# Tuning a nanobody against a cyanobacterial protein

The target was a putative restriction endonuclease domain-containing protein from Cyanophyceae, and the sequence used may be just one domain of it. The binder was a 119-residue nanobody. All structures here were modelled, and every statement about binding is a prediction from those models rather than a measurement.

Target: MTTMTLALEPVFTLSNEQFQQLCLVNPELQLERTAKGELVIMPPTGGETGRQNANLIFQVQLWNQKYQLGEVFDSSTGFILPNGATRSPDVSWVEKSRWEALSIDQREKFIPLCPDFVIELVSPSDAVQKTRDKMAEYQDNGCSFGILVNRKEKQAEIYTPNCKTQVLSLPRKISGVNLLKDLVLDLT

Starting nanobody: QVKLEESGGGLVQAGRSLRLSCAASEHLSSKYAMGWFRQAPGKERESVAVIFLGNGYTSYADSVKGRFTISRDNAKKTLYLQMNSLKPEDTAVYYCAAKKVADREYDSWGQGTQVTVSS

Modelled complex:
């Protein structure tokens, strides 16, 4: 089963509030909403993808616990981006001051900001361009550092503002930049 | 396409301030984002500041954080860039741009206004 994107306009418009209600009444579905108001329905995570996600989250959280520079989130976390999309990156990190600026109520709901750091694993069943489009969207919405991991093609793509996308071969270690000092992501 | 017209550029001494304006030919709805970009000689155009018109979210390049402020006057259809504590490295042609938030690329651009910061 591949990710499906359901175009709703001009038939009707799906607001962010309606999308949140849709998620609440369908707690077993993995849903996203595009900036155009389209509904994205994702298949359940397979075991290999889940294993890789767990490893990436572990590495980022180990670094984060050592330096205490922000907060790490898993693939079930919804982020409401400035452009109106709601996305759930495989791994996300929010810088401490931005997280602490949220009210307690906001922290318990979909997070109303774009993460500072995201990692996306390319689904083996989806075209890599779908993931690249999401990476560009994060970048356009304030993300400072993004990594697209394509294990099928043994490549990683690095996304930073005002820079051309860098393509790196795997296996490899990837170093963080700026806010992510001393982060070393082991993709070997 | 929206027509955009920048103004307010000029020669300014380092450490001083300058305010750029960008007049839009029409009101841009909440479905738009606007931004300031700059291009120094021999360098590629870079994003300086962005504002999302629907929710007021702003984003800045690291090199200008804390010194520059992007804002909009909804009544006048005008975007501003307040540039404080200017440095010679801020010397560039500054461009105003707009896009629909669902699009990746800015499709409306102004002609640019020169900002020159002397040491």
């Amino acid at each position: 089963m591949t990710t499906m994107t359901l175009a709703l306009e001009p038939v009707f418009t799906l607001s962010n509030e309606q999308f949140q209600q849709l998620c609440l009444v369908n707690p077993e579905l993995q849903l996203e909403r595009t900036a155009k108001g389209e509904l994205v329905i994702m298949p359940p995570t397979g075991g290999e993808t889940g294993r890789q996600n767990a490893n990436l989250i572990f590495q980022v959280q180990l670094w984060n616990q050592k330096y205490q520079l922000g907060e790490v989130f898993d693939s079930s976390t919804g982020f409401i981006l400035p452009n109106g999309a709601t996305r759930s990156p495989d791994v996300s990190w929010v810088e401490k001051s931005r997280w602490e600026a949220l009210s307690i109520d906001q922290r318990e709901k979909f997070i109303p900001l774009c993460p500072d750091f995201v990692i996306e694993l390319v689904s083996p069943s989806d075209a890599v361009q779908k993931t690249r489009d999401k990476m560009a969207e994060y970048q356009d919405n304030g993300c400072s550092f993004g990594i697209l991991v394509n294990r099928k093609e043994k490549q990683a793509e690095i996304y930073t503002p005002n820079c051309k996308t860098q393509v790196l071969s795997l296996p490899r270690k990837i170093s963080g930049v700026n806010l992510l000092k001393d982060l070393v992501l082991d993709l070997t | 396409q929206v027509k955009l017209e920048e103004s307010g550029g000029g020669l300014v001494q380092a450490g001083r301030s300058l305010r750029l304006s960008c007049a839009a030919s029409e009101h841009l709805s909440s479905k738009y984002a606007m931004g300031w970009f700059r291009q120094a000689p021999g360098k590629e155009r870079e994003s300086v500041a962005v504002i999302f018109l629907g929710n007021g979210y702003t984003s800045y390049a690291d090199s200008v954080k804390g010194r520059f402020t992007i804002s909009r006057d909804n009544a006048k259809k005008t975007l501003y860039l307040q540039m404080n504590s200017l440095k010679p490295e801020d010397t560039a042609v500054y461009y105003c741009a707009a896009k629909k938030v669902a699009d990746r690329e800015y499709d409306s651009w102004g002609q640019g206004t020169q900002v020159t910061v002397s040491s």

Numbering runs sequentially along each chain, not by an antibody scheme. The starting design sat mostly against target loops. In its CDR2, F52 lay against the target's P82 and N83, Y57 rested on P82, and N55 hydrogen-bonded to the P82 backbone. In CDR3, V101 met the target's N83, A102 met A35 and K36, and R104 reached A136 on a helix. Framework residues E46 and S47 touched the target's N162, the latter through a backbone hydrogen bond.

Each round made one or more swaps in the incumbent, the best design up to then, and was judged against it.

## CDR3 at the target's loop and helix

Round 1 tried A102V, which in the model appeared to leave the nanobody better at binding. Valine kept alanine's partners, the target's A35 and K36, and its extra methyl groups probably covered that nonpolar patch, lysine stem included, more fully. Elsewhere, the binder's Y57 gained a hydrogen bond to the target's R98. This design became the incumbent.

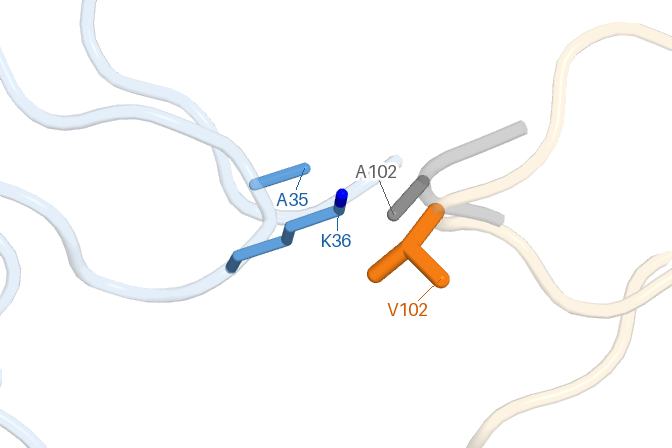
A102V beside the target's A35 and K36, with the old side chain in gray, the new one in orange and target residues in blue. Dashes in these pictures mark polar contacts in a single prediction; some don't hold up in repeat predictions, and the text doesn't count them.

What R104K did to predicted binding in round 2 was weaken it sharply. In the incumbent, this CDR3 arginine lay against the target's A136 and formed a salt bridge with D140. The lysine variant could not be placed reliably. Since lysine keeps the charge, arginine's reach and flat, hydrogen-bonding guanidinium group seemed to matter too.

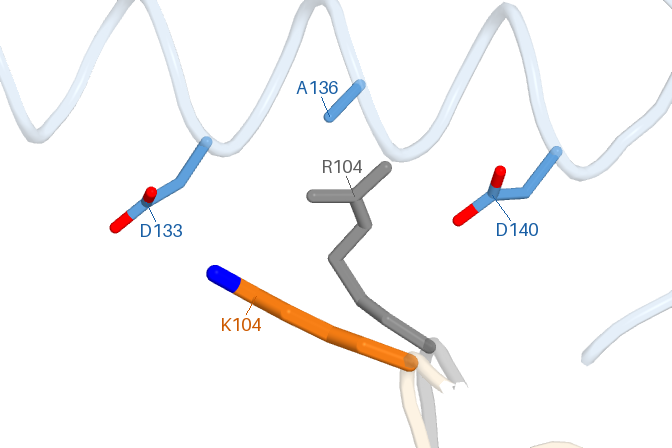
R104K overlaid on the earlier pose, near the target's D133, A136 and D140.

## CDR2 and the loops around it

For S59A in round 3, the predicted verdict was little change. The CDR2 serine only grazed the target's G142, and alanine did the same, suggesting that the hydroxyl had contributed little. The incumbent stayed.

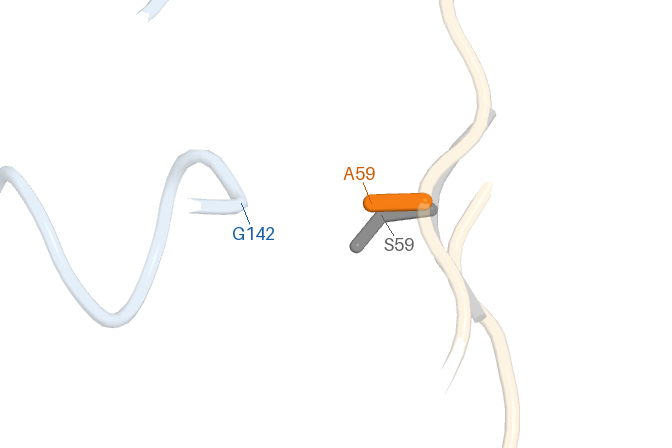
S59A next to the target's G142.

Round 4 paired F52S/V101I, which appeared to leave the modelled nanobody far worse at binding. F52 had covered the target's P82, N83 and N141, with V101 also against N83, and the variant found no dependable position. Losing a broad aromatic face could explain that, but so might crowding by isoleucine; the pair could not be separated.

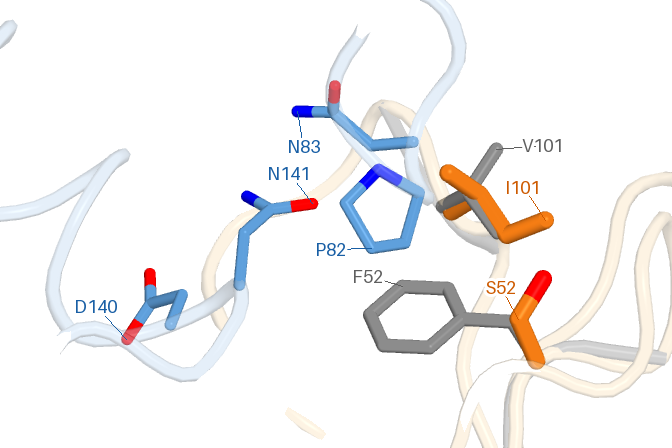
F52S/V101I overlaid on the earlier pose, with the target's P82, N83, D140 and N141.

In round 5, G56D/S59Y strengthened predicted binding greatly. Y59 lay along the target's D140, N141 and G142 and hydrogen-bonded to the D140 backbone, reaching a helix end that serine had fallen short of. The binder's Y57 added contact with L113 and a hydrogen bond to the C114 backbone, while S47 made a further hydrogen bond to N162.

Position 56 had no lasting target contact as either residue. Tyrosine was thus the more visible contributor, but aspartate could have reshaped CDR2, and neither swap was tested alone. Both joined A102V in the new incumbent.

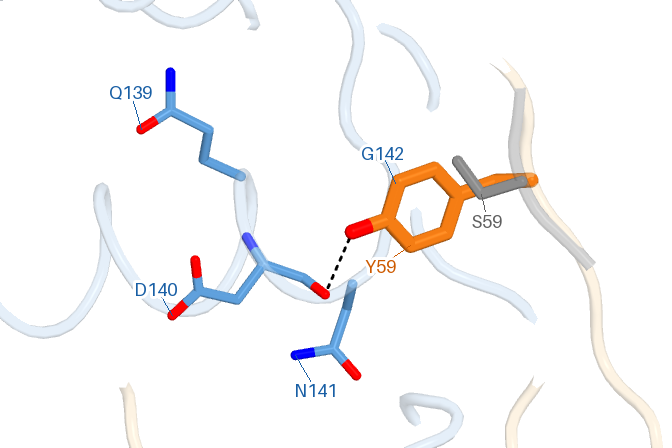
S59Y beside the target's Q139, D140, N141 and G142.

The predicted verdict on Y57W, in round 6, was much weaker binding. Tyrosine had nestled against the target's P82 and L113 while hydrogen-bonding to R98 and the C114 backbone. Tryptophan kept the nonpolar contacts and added P112, but lost the hydrogen bonds. More ring surface apparently could not replace a well-placed hydroxyl.

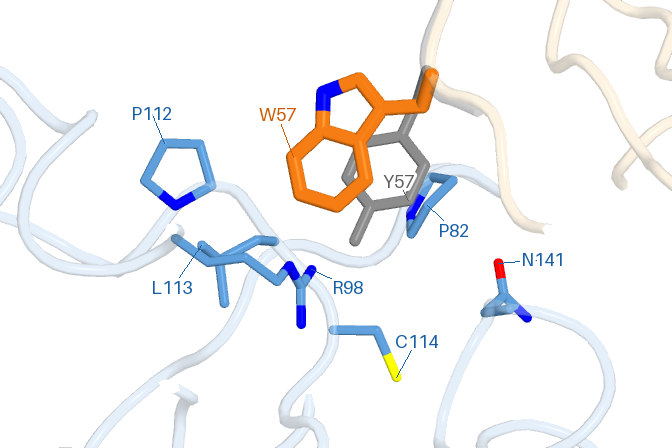
Y57W among the target's P82, R98, P112, L113 and C114.

Round 7 brought Y57V/V102Y, which seemed in the model to make a poorer binder. The short, nonpolar V57 retained only the target's P82. Y102 touched K36 but no longer A35, and the hydrogen bond gained by the binder's S47 to N162 disappeared. Both sites gave up contacts, so neither swap could be blamed alone.

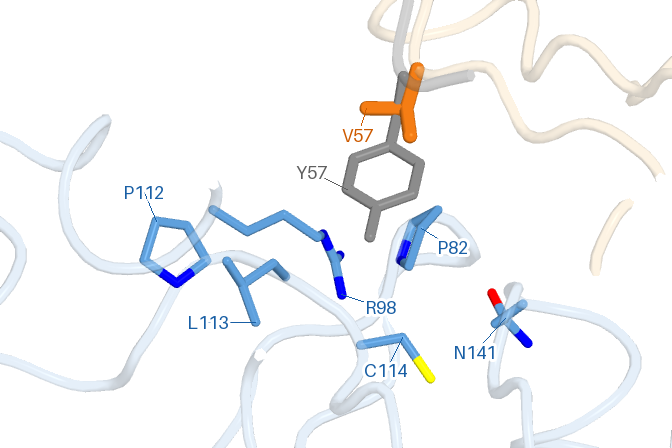
Y57V with the target's P82, R98, L113 and C114.

## The helix around D140

What R104Q did in round 8 was cut predicted binding steeply. Glutamine can donate hydrogen bonds, but it is shorter than arginine and neutral, so it cannot form a salt bridge with the target's D140. The model settled on no trustworthy arrangement, consistent with that bridge helping to anchor CDR3.

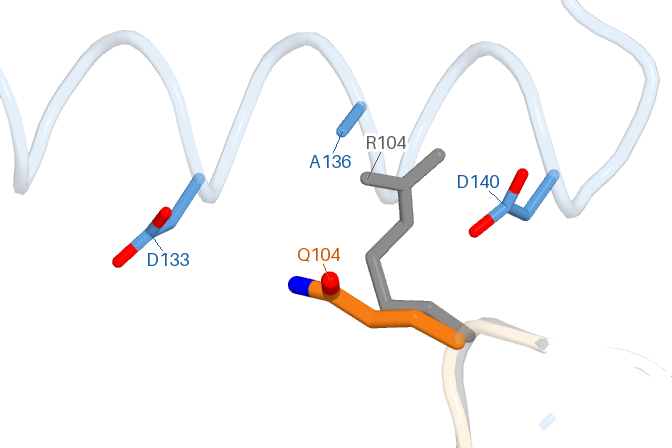
R104Q overlaid on the earlier pose, near the target's D133, A136 and D140.

Round 9 combined Y59R/R104N, and the predicted verdict was far worse, with no convincing placement on the target. The swaps removed both the ring lying along the target's D140 to G142 and the arginine paired with D140. A positive charge at position 59 evidently did not make up for those losses.

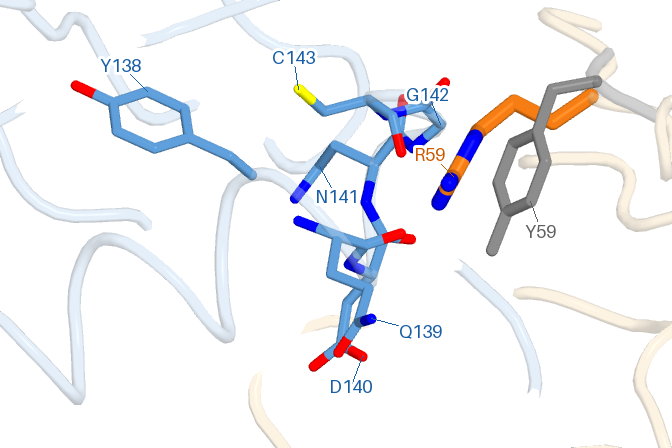
Y59R overlaid on the earlier pose, along the target's Y138 to C143.

## The loops bearing P82 and N83

With Y57K/K99R in round 10, the modelled nanobody appeared much less able to bind, and its position became uncertain. Lysine at 57 gave up the ring and may have brought a positive charge too near the target's R98. The binder's K99, in CDR3, had only brushed D140, but harm from arginine there could not be excluded.

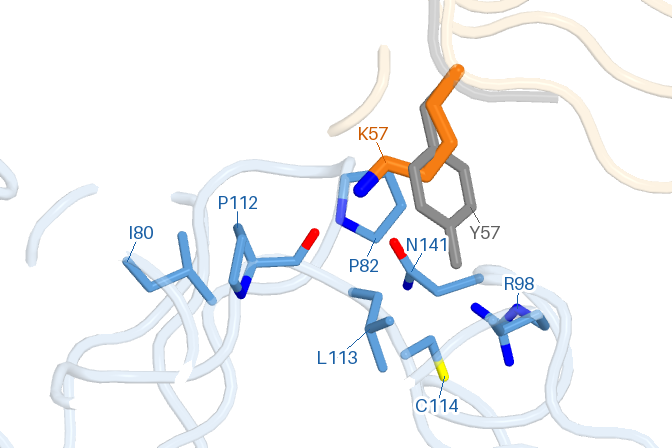
Y57K overlaid on the earlier pose, with the target's P82, R98, L113 and C114.

In round 11, Y57M weakened predicted binding severely. Methionine still reached the target's L113, but lost P82 and the hydrogen bonds to R98 and C114. Together with the tryptophan result, this suggested that the site needed a flat ring and a polar tip together, beyond simple hydrophobicity.

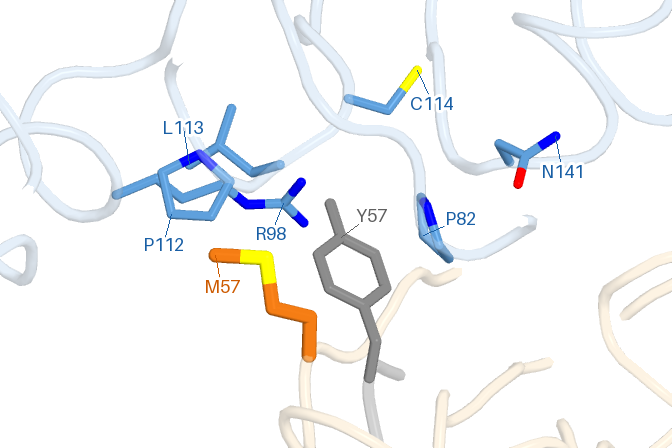
Y57M among the target's P82, R98, L113 and C114.

For V101P in round 12, the predicted verdict was weaker binding. Proline touched the target's N83 just as valine had, but the neighbouring V102 lost its contact with K36. Proline restricts the backbone, so the cost plausibly came from a shift in CDR3 that was felt next door.

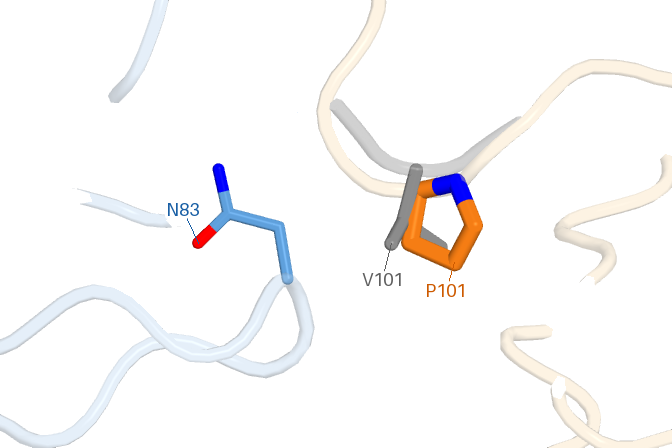
V101P against the target's N83.

## Contacts on either side of the site

Round 13 tried Y59R/R104H, which in the model left the nanobody a far poorer binder. R59 kept only the target's G142. H104 touched and hydrogen-bonded to D140, but lacked the salt bridge and the A136 contact. The binder's Y57 also lost L113 and C114, and S47 lost its added hydrogen bond to N162. Those were the contacts gained in round 5, hinting that the whole nanobody had shifted, though which swap moved it was unclear.

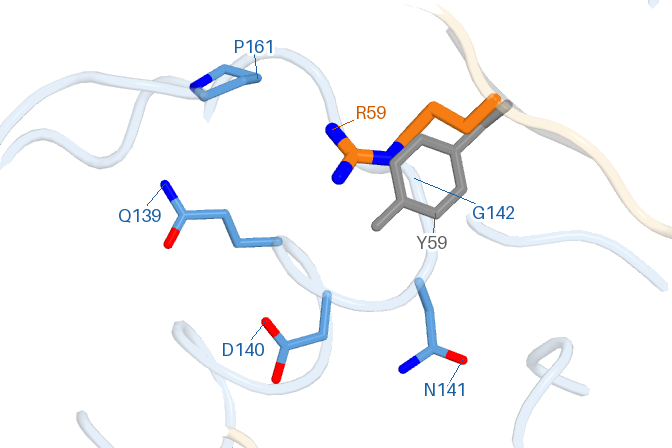
Y59R beside the target's Q139, D140, N141 and G142.

What R104W did to predicted binding in round 14 was reduce it drastically, leaving no credible pose. Tryptophan offers bulk that might cover the target's A136, but no charge for D140, and its rigid ring probably suited this acidic helix face poorly.

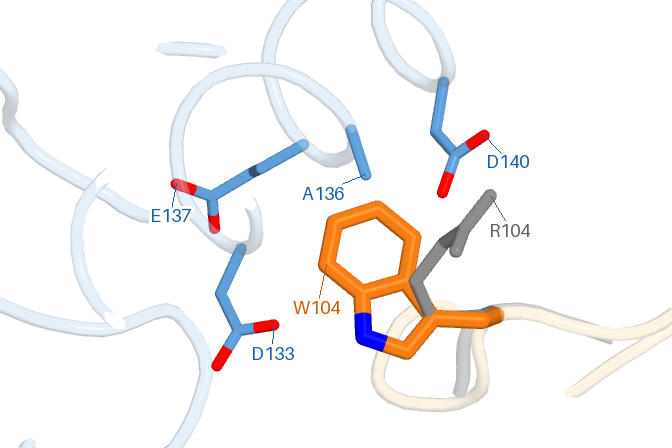
R104W overlaid on the earlier pose, near the target's D133, A136, E137 and D140.

Round 15 tested R104N alone, and the predicted verdict was much worse. The short, neutral asparagine left the target's A136 and only skimmed D140. This swap was therefore damaging without Y59R, so round 9 said little about arginine at 59 by itself.

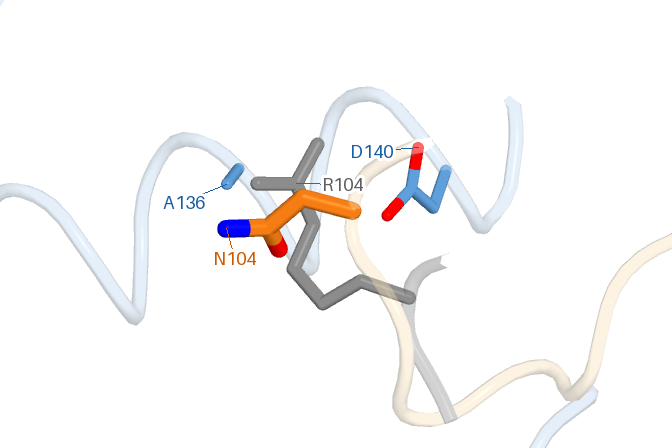
R104N with the target's A136 and D140.

In round 16, Y57W/R104W appeared to leave modelled binding far weaker, and the nanobody could not be positioned with any assurance. The pair removed the tyrosine that bonded to the target's R98 and C114 and the arginine that bridged to D140. Each swap had been costly alone, and combining them rescued nothing.

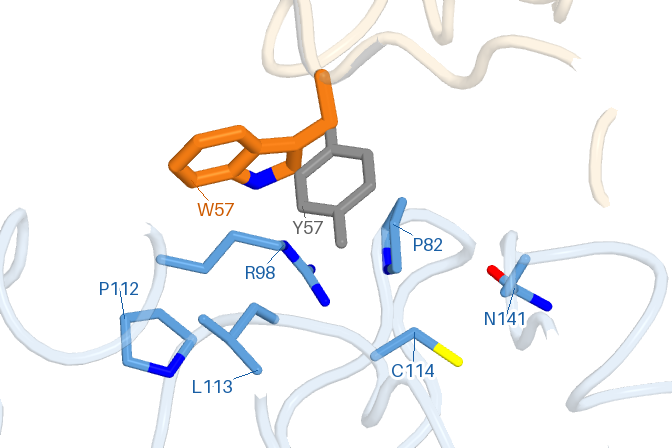
Y57W overlaid on the earlier pose, with the target's P82, R98, P112, L113 and C114.

## The resulting interface

The best design overall was the round 5 incumbent, carrying G56D/S59Y/A102V. It was predicted to bind far better than the start, with a confidently modelled interface in which framework D62 also touched and hydrogen-bonded to the target's N178.

Final nanobody: QVKLEESGGGLVQAGRSLRLSCAASEHLSSKYAMGWFRQAPGKERESVAVIFLGNDYTYYADSVKGRFTISRDNAKKTLYLQMNSLKPEDTAVYYCAAKKVVDREYDSWGQGTQVTVSS

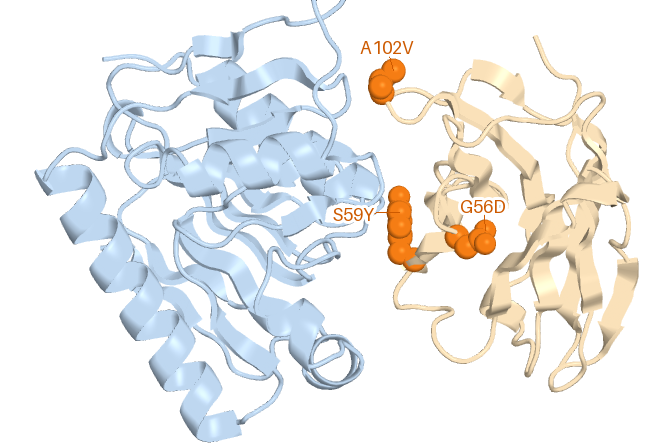
The whole final complex, with the target in pale blue, the binder in pale orange and side chains that differ from the start as orange spheres.

The predictions favored arginine at binder position 104, spanning the target's A136 and pairing with D140. At 57 they favored tyrosine, with its ring against P82 and L113 and hydrogen bonds to R98 and C114. Tyrosine also suited 59, along the target's D140 to G142, although it was only seen together with D56.

Around these, the models preferred compact, nonpolar valines at 101 and 102, facing the target's N83 and its A35 and K36 respectively. They supported keeping F52 over P82 and N83, though that rested on a paired swap. The binder's N55 and framework contacts were never varied.

The predictions argued against proline at 101, against trading the tyrosine at 57 for purely hydrophobic bulk, and against every replacement tried at 104, even one that kept the positive charge.